# Editing a minibinder against a bacterial 4Fe-4S protein

The target is a bacterial 4Fe-4S dicluster domain-containing protein.

Target sequence: MAKKRIVLTFPPELVDQPIIYRLVKDYDLVLNILRAQVTPKEEGKMVLELEGGKEGINKGLRYLEDIKVDVQPLAKDIKLDEQECTSCGACIAVCSPKALSMNKESWKLEFDRDRCLLCGLCVPACPLGVIQVEFD

Starting binder: PPAVREFVFPEVDGYPPARVRLFADGAVEVERDGVRIRFQRLEDQVAAAPNLFPPAEAGREIVRRLRRALQ

Here is the predicted structure of the unmutated complex.
């Protein structure tokens, strides 16, 4: 038996579909939902722990990719170098949990760790490389 | 460890019965139709349930019943 922690990003058209049910049923997986942010008609995110046979996990991940659900490994931490940030906003555009935002008065980047789902998508989005991801 | 609270919601309008278990560490487990999904936090179960079990209306009904039972 293996365990894998991932972050799923559902496009808006998939957030109301029984994708998680099919993962449990069709691939014989045990699922633990660590965090969920699902809003109708918006991009959805879930942080999952999958447990099962290696083949079942791999087939489940393949299923998710085939239906266009984005799958990222779960990060341990995200670090932002605020001193090097130019407040360009590129990372905000990919942060559907809205953990990253622009302060309307100071125009400085703000990071709300309680909203962050540790998906790591902001890292490649930063043109200056001031955001770093840590994995286990 | 045993659940600290358990709710059994009966069949309604053709939807199978559902069992929801709450645990001391804050975890929640929903079981329906032989499928068991564990949530680390109750608010995540509430947010996600309408989109996990087909049809989505069944998930919404589970959430509605759970909210009423916890009031």
């Amino acid at each position: 038996m293996a365990k894998k922690r991932i972050v799923l990003t559902f496009p808006p058209e998939l957030v109301d579909q029984p994708i998680i049910y099919r993962l449990v049923k069709d691939y014989d997986l045990v699922l633990n939902i660590l965090r969920a942010q699902v809003t109708p008609k918006e991009e959805g995110k879930m942080v999952l722990e999958l447990e099962g046979g290696k083949e079942g996990i791999n087939k489940g991940l393949r299923y998710l990719e085939d239906i266009k659900v984005d799958v990222q490994p779960l990060a341990k931490d995200i670090k932002l170098d605020e001193q090097e940030c130019t407040s360009c906003g590129a990372c905000i555009a990919v942060c559907s949990p809205k953990a990253l935002s622009m302060n309307k008065e100071s125009w400085k980047l703000e990071f709300d760790r309680d909203r962050c789902l540790l998906c790591g998508l902001c890292v490649p989005a930063c043109p200056l490389g001031v955001i770093q991801v840590e994995f286990d | 460890p045993p659940a600290v609270r358990e709710f059994v919601f009966p069949e309604v309008d053709g939807y199978p019965p559902a069992r929801v278990r709450l645990f001391a560490d804050g975890a929640v487990e929903v079981e329906r139709d032989g499928v068991r999904i564990r949530f680390q936090r109750l608010e995540d179960q509430v947010a996600a349930a309408p989109n996990l079990f087909p049809p989505a209306e069944a998930g919404r009904e589970i959430v509605r019943r759970l909210r009423r039972a916890l009031q």

Every structure and binding effect described here is a computer prediction, not a measurement.

## Arg41→Trp + Pro54→Ile

What happens when two binder loop residues become large and hydrophobic? Arg41 lies against the target's Arg35 despite their like charges, and Pro54 rests on the target's Pro18 and Tyr21.

Computed binding goes down sharply from the starting design, which remains the parent sequence, the best so far. The variant has no reliable bound structure, so contacts cannot show which edit is responsible.

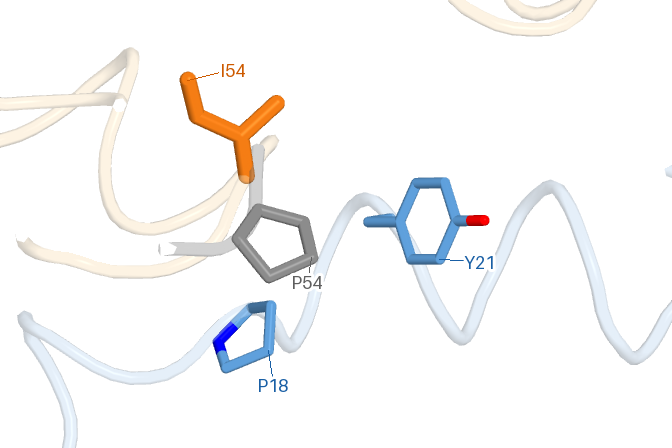
Pro54→Ile near the target's Pro18 and Tyr21, with the old side chain in gray, the new one in orange and target residues in blue. In every panel, a dashed line is a polar contact in that particular model; the text follows the consensus of the predictions, so the two can differ.

## Pro50→Leu

How does leucine fare in place of Pro50, which sits in the binder's first helix and grazes the target's Asp16?

The edit is predicted to impair binding. Leu50 reaches the target's Pro40, but the binder's Phe53 loses contact with the target's Tyr21. Replacing the rigid proline may shift the neighboring loop.

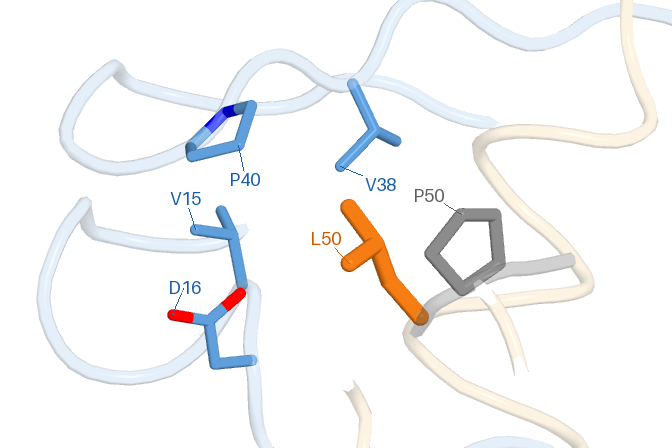
Pro50→Leu with the target's Val15, Asp16, Val38 and Pro40.

## Asn51→Ala + Leu52→Asn

What if the polar and nonpolar order of two helix neighbors is reversed? The binder's Asn51 lightly brushes the target from Val15 to Pro18, while Leu52 leans on the target's Ile20.

Predicted binding falls steeply, and the binder cannot be placed with confidence. Removing the amide at 51 or putting one beside a hydrophobic isoleucine could each be costly.

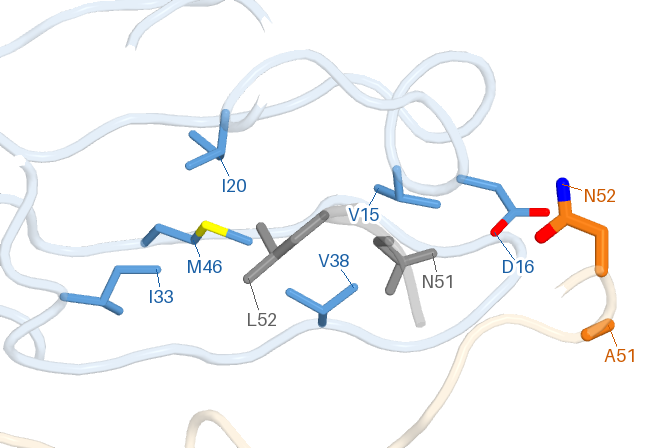
Asn51→Ala + Leu52→Asn laid onto the earlier pose, with target residues including Asp16, Ile20 and Met46.

## Arg36→Pro + Phe39→Met

How does the binder's fourth strand respond to proline and methionine? Arg36 only skims the target's Val24, and Phe39 sits against the target's Ile33.

Together, the edits are predicted to impair binding severely, leaving no dependable pose. Proline lacks a backbone NH and may distort a strand that pairs with the target, though the lost aromatic ring could also matter.

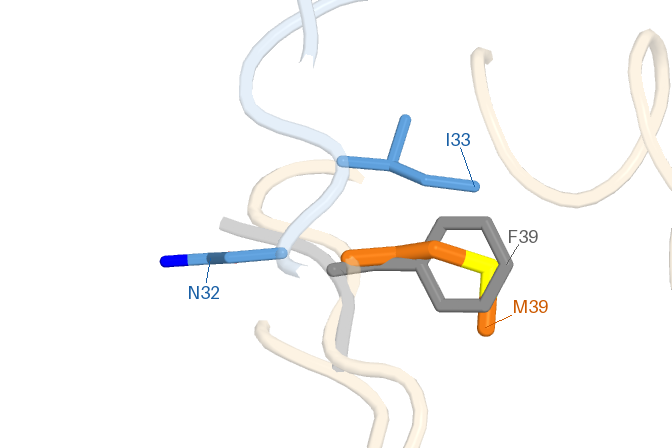
Phe39→Met beside the target's Asn32 and Ile33.

## Asp33→Glu + Arg41→Ala

What comes of lengthening an acid and removing a positive charge, both in binder loops? Asp33 hydrogen-bonds to the target's Tyr21, and Arg41 lies beside the target's Arg35.

Computed binding drops a long way, and the arrangement of the complex becomes uncertain. Any relief of charge repulsion is evidently not enough to carry this pair.

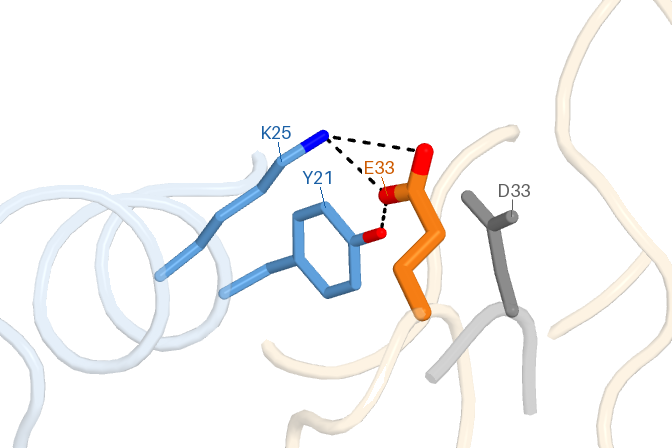
Asp33→Glu near the target's Tyr21 and Lys25.

## Phe53→Leu

Does it matter whether the binder's loop residue 53 is aromatic? Phe53 rests against the target's Tyr21, and leucine offers a smaller hydrophobic surface.

This single edit is predicted to impair binding greatly. No trustworthy pose emerges, but the flat ring may suit the tyrosine, or support the loop, in a way leucine cannot.

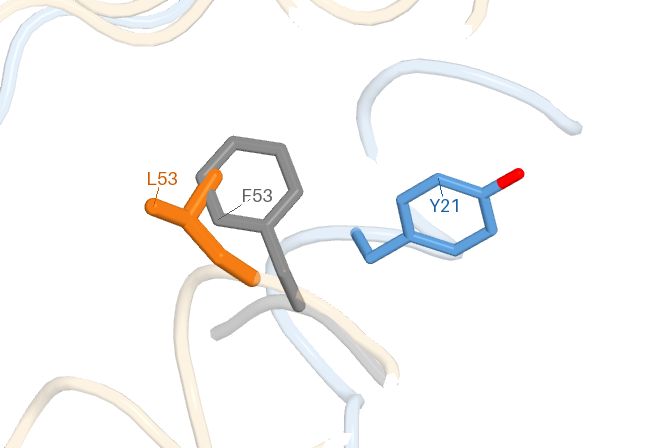
Phe53→Leu next to the target's Tyr21.

## Leu52→Ala + Arg60→Val

What do smaller side chains do in the binder's two helices? Leu52 contacts the target's Ile20, and Arg60, in the second helix, forms a salt bridge with the target's Asp16.

Computed binding goes up, and this variant becomes the parent sequence. Ala52 still meets Ile20, while Val60 makes no lasting target contact. The binder's Ala48 now reaches the target's Met46, and its Asn51 gains hydrogen bonds to the Ile20 backbone. A smaller residue 52 may let the helix settle closer, although neither edit is tested alone.

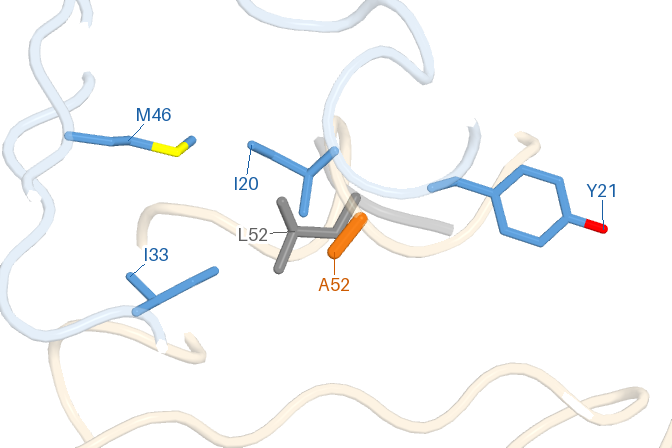
Leu52→Ala with the target's Ile20, Tyr21, Ile33 and Met46.

## Arg36→Tyr

How does an aromatic ring fare at the binder's strand position 36, where arginine just grazes the target's Val24?

Predicted binding is far weaker than for the new parent sequence. Tyr36 only brushes the target's Val24, Val30 and Leu31. The binder's Tyr15 and Arg32 gain contact with the target's Tyr21, and its Asp33 forms a salt bridge with the target's Lys25. However, the binder's Asn51 loses a backbone hydrogen bond to the target's Ile19, suggesting a shift that loosens the helix's hold.

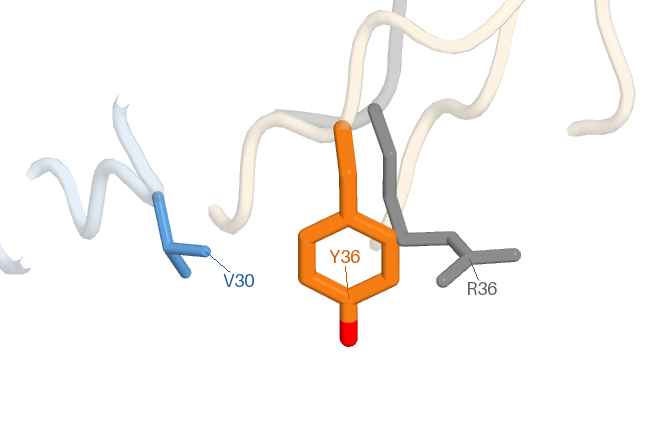
Arg36→Tyr near the target's Val30.

## Pro54→Ile

What does isoleucine do by itself at the binder's loop position 54? Proline here lies against the target's Pro18 and Tyr21.

Computed binding goes down. Ile54 keeps no consistent target contact, and the binder's Asn51 loses its hydrogen bond to the backbone of the target's Leu14. Proline's compact ring probably both fits this patch and holds the loop in shape.

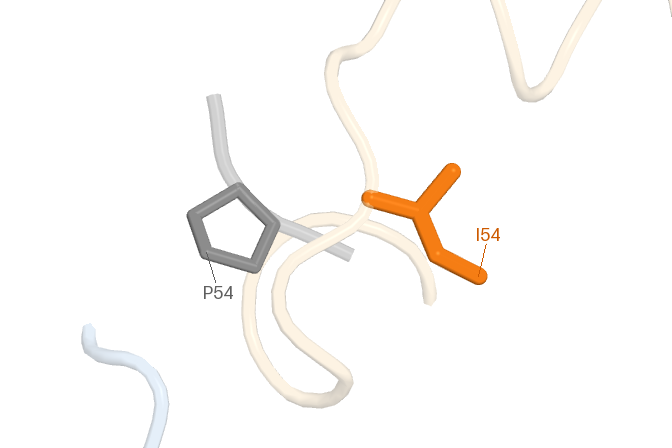
Pro54→Ile, with the old binder laid onto the new pose and no target residue close enough to draw.

## Asp33→Asn + Phe39→Met

What follows from neutralizing a loop acid and making a strand side chain more flexible? The binder's Asp33 now only skims the target's Lys25, while Phe39 contacts the target's Ile33.

The pair is predicted to impair binding heavily, and no convincing complex forms. Both variants containing Met39 fare badly, which casts suspicion on it without isolating it.

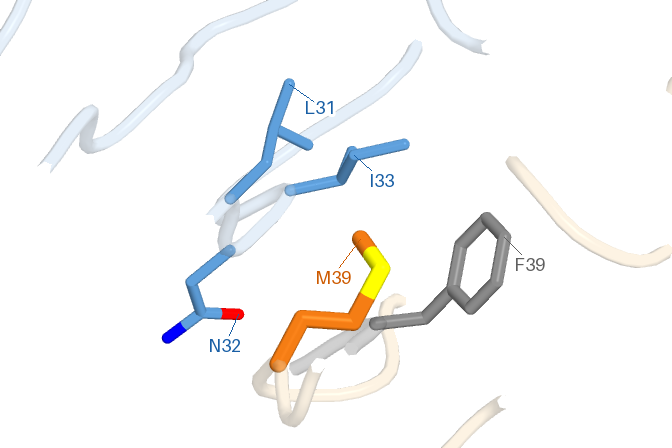
Phe39→Met laid onto the earlier pose, beside the target's Leu31, Asn32 and Ile33.

## Asp44→Pro

How does proline behave early in the binder's first helix? Asp44 lies against the target's Arg35 and Ala36 and hydrogen-bonds to the Ala36 backbone.

Computed binding plunges, with no well-defined pose. Proline's side chain cannot make that hydrogen bond, which is a plausible cause.

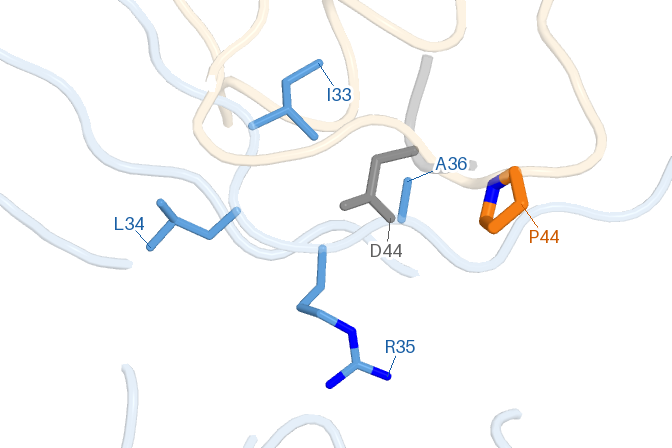
Asp44→Pro laid onto the earlier pose, along the target's Ile33 to Ala36.

## Arg38→Leu

Does the side chain matter where the backbone does the pairing? The binder's Arg38 forms strand-to-strand hydrogen bonds with the target's Leu31 and Ile33 and touches its Asn32.

A large loss of binding is predicted. Leu38 keeps all those contacts, and the binder's Asp33 gains a salt bridge to the target's Lys25. Yet the binder's helix loosens: Asp44 and Asn51 lose hydrogen bonds to the target's Ala36 and Ile20, respectively, and Ala48 leaves the target's Met46. Local contacts do not explain this distant change.

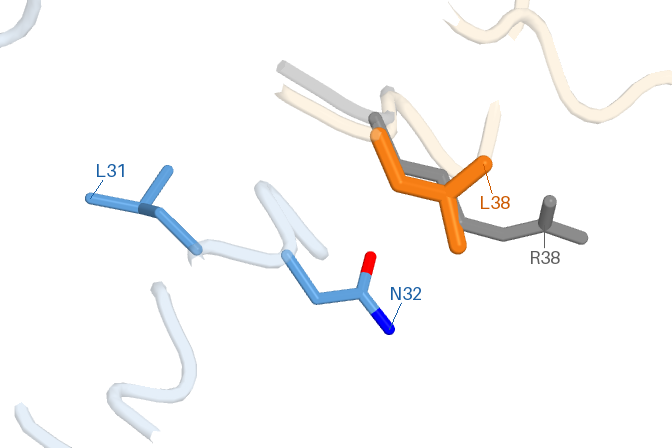
Arg38→Leu beside the target's Leu31 and Asn32.

## Ala52→Tyr + Ala56→Glu

What happens when an alanine in each binder helix grows? Ala52 touches the target's Ile20, and Ala56 is just within reach of the target's Asp16.

Computed binding goes down markedly. Tyr52 still meets Ile20, but Glu56 presses a negative charge against Asp16. The binder also loses Ala48's contact with the target's Met46 and Asn51's hydrogen bond to the target's Leu14. Crowding, repulsion or both may push the helix away.

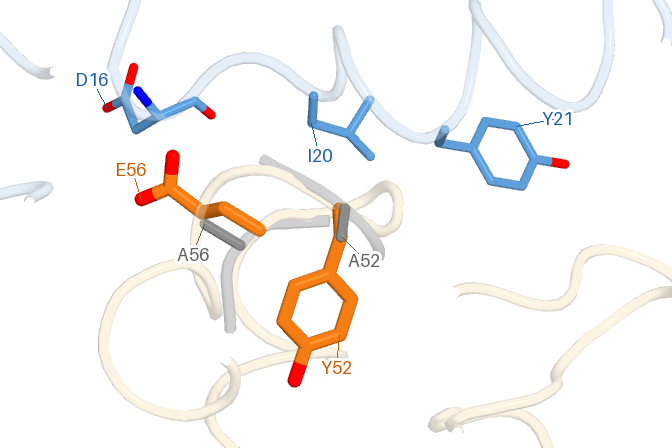
Ala52→Tyr + Ala56→Glu with the target's Asp16, Ile20 and Tyr21.

## Asp44→Tyr

How does a large polar ring compare with the binder's Asp44, which sits by the target's Arg35 and bonds to its Ala36 backbone?

Tyrosine is predicted to impair binding badly, and the binder's position becomes unclear. Its hydroxyl can hydrogen-bond, but probably reaches too far to replace the short aspartate.

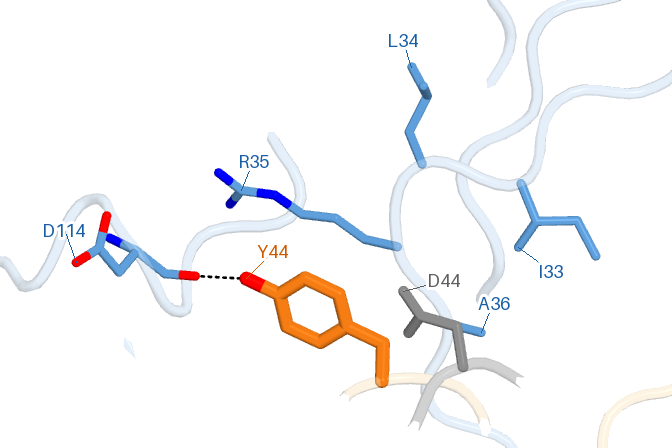
Asp44→Tyr near the target's Ile33 to Ala36 and Asp114.

## Ala52→Lys + Pro54→Trp

What do a long, charged side chain and a broad ring do at the helix end and following loop? The binder's Ala52 touches the target's Ile20, and Pro54 contacts the target's Pro18 and Tyr21.

Predicted binding falls far below that of the parent sequence, without a credible pose. Lysine may suit the hydrophobic Ile20 poorly, and replacing Pro54 is already unfavorable with isoleucine.

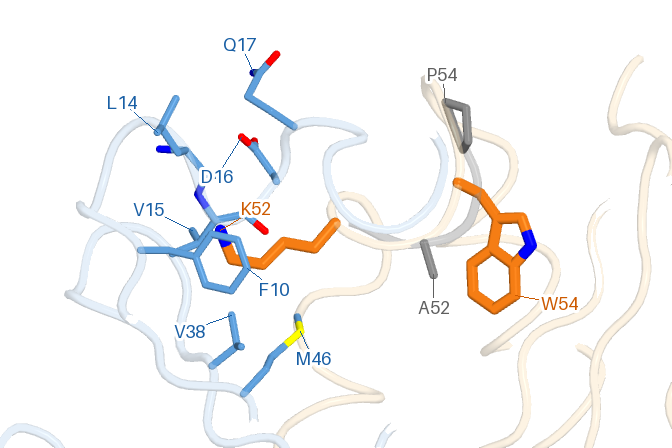
Ala52→Lys + Pro54→Trp laid onto the earlier pose, with target residues including Leu14, Asp16 and Met46.

## Asp44→Lys

What does reversing the charge do at binder position 44, where aspartate meets the target's Arg35 and the Ala36 backbone?

Computed binding again goes down steeply, and no pose can be trusted. Lysine may repel Arg35, but neutral proline and tyrosine also fare badly. The likelier shared cause is the loss of a short, acidic hydrogen-bond acceptor.

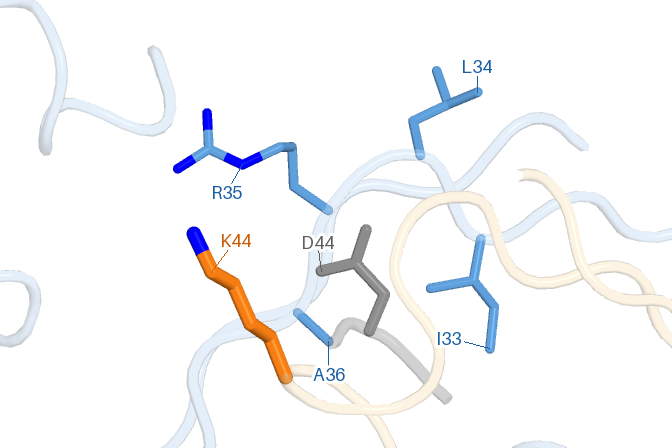
Asp44→Lys laid onto the earlier pose, along the target's Ile33 to Ala36.

## Gln45→Leu

What does leucine do in place of Gln45, a residue in the binder's first helix with no persistent target contact?

The edit is predicted to improve binding, and the variant becomes the parent sequence. Leu45 also stays clear of the target, and the binder's Asn51 loses its backbone-to-backbone bonds with the target's Ile19 and Ile20. Contacts do not explain the gain, though leucine might stabilize the helix.

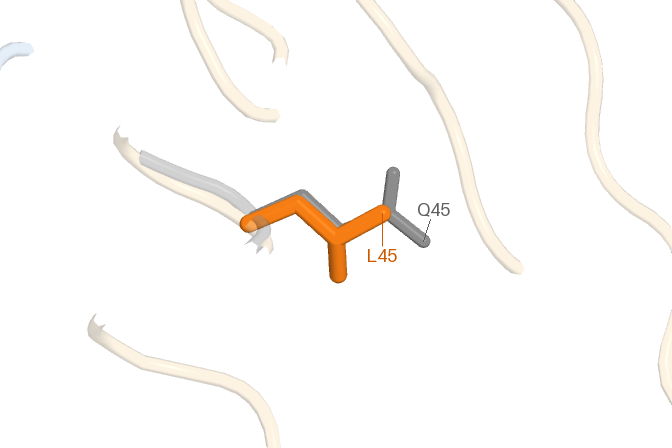
Gln45→Leu, with no target residue close enough to draw.

## What this target wants

The best design carries Gln45→Leu + Leu52→Ala + Arg60→Val. Its interface is modelled with confidence, and its predicted binding is far better than the starting design's.

Final binder: PPAVREFVFPEVDGYPPARVRLFADGAVEVERDGVRIRFQRLEDLVAAAPNAFPPAEAGVEIVRRLRRALQ

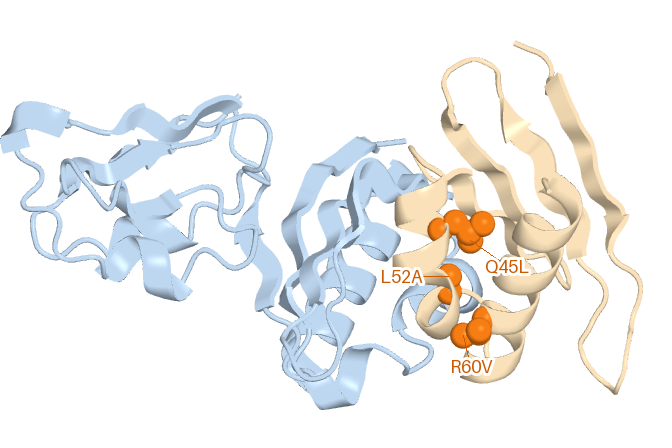
The final complex, with the target in pale blue, the binder in pale orange and the changed side chains as orange spheres.

The predictions favor a binder strand paired with the target's Leu31 to Ile33 through the backbones of Arg38 and Gln40. Hydrophobic Val35, Ile37 and Phe39 on that strand cover the target's Tyr21, Val24 and Ile33. Arginine is favored over tyrosine at binder position 36 and over leucine at 38.

In the binder's first helix, the predictions favor short polar side chains that bond to the target's backbone. Asp44 holds the target's Ala36, and Asn51 reaches its Leu14, Val15, Gln17, Ile19 and Ile20. Small residues fill in around them: the binder's Ala47 meets the target's Ala36 and Val38, Ala48 meets Met46, and Ala52 meets Ile20. The models also prefer proline at binder positions 50 and 54, phenylalanine at 53 and leucine at 45, while the starting salt bridge from position 60 appears dispensable.

The predictions argue against replacing the binder's Asp44 and, on the weaker evidence of paired edits, against bulk at 52, an acid at 56 near the target's Asp16, or proline in the pairing strand. Above all, they disfavor edits that gain contacts elsewhere while loosening the helix's hydrogen bonds to the target.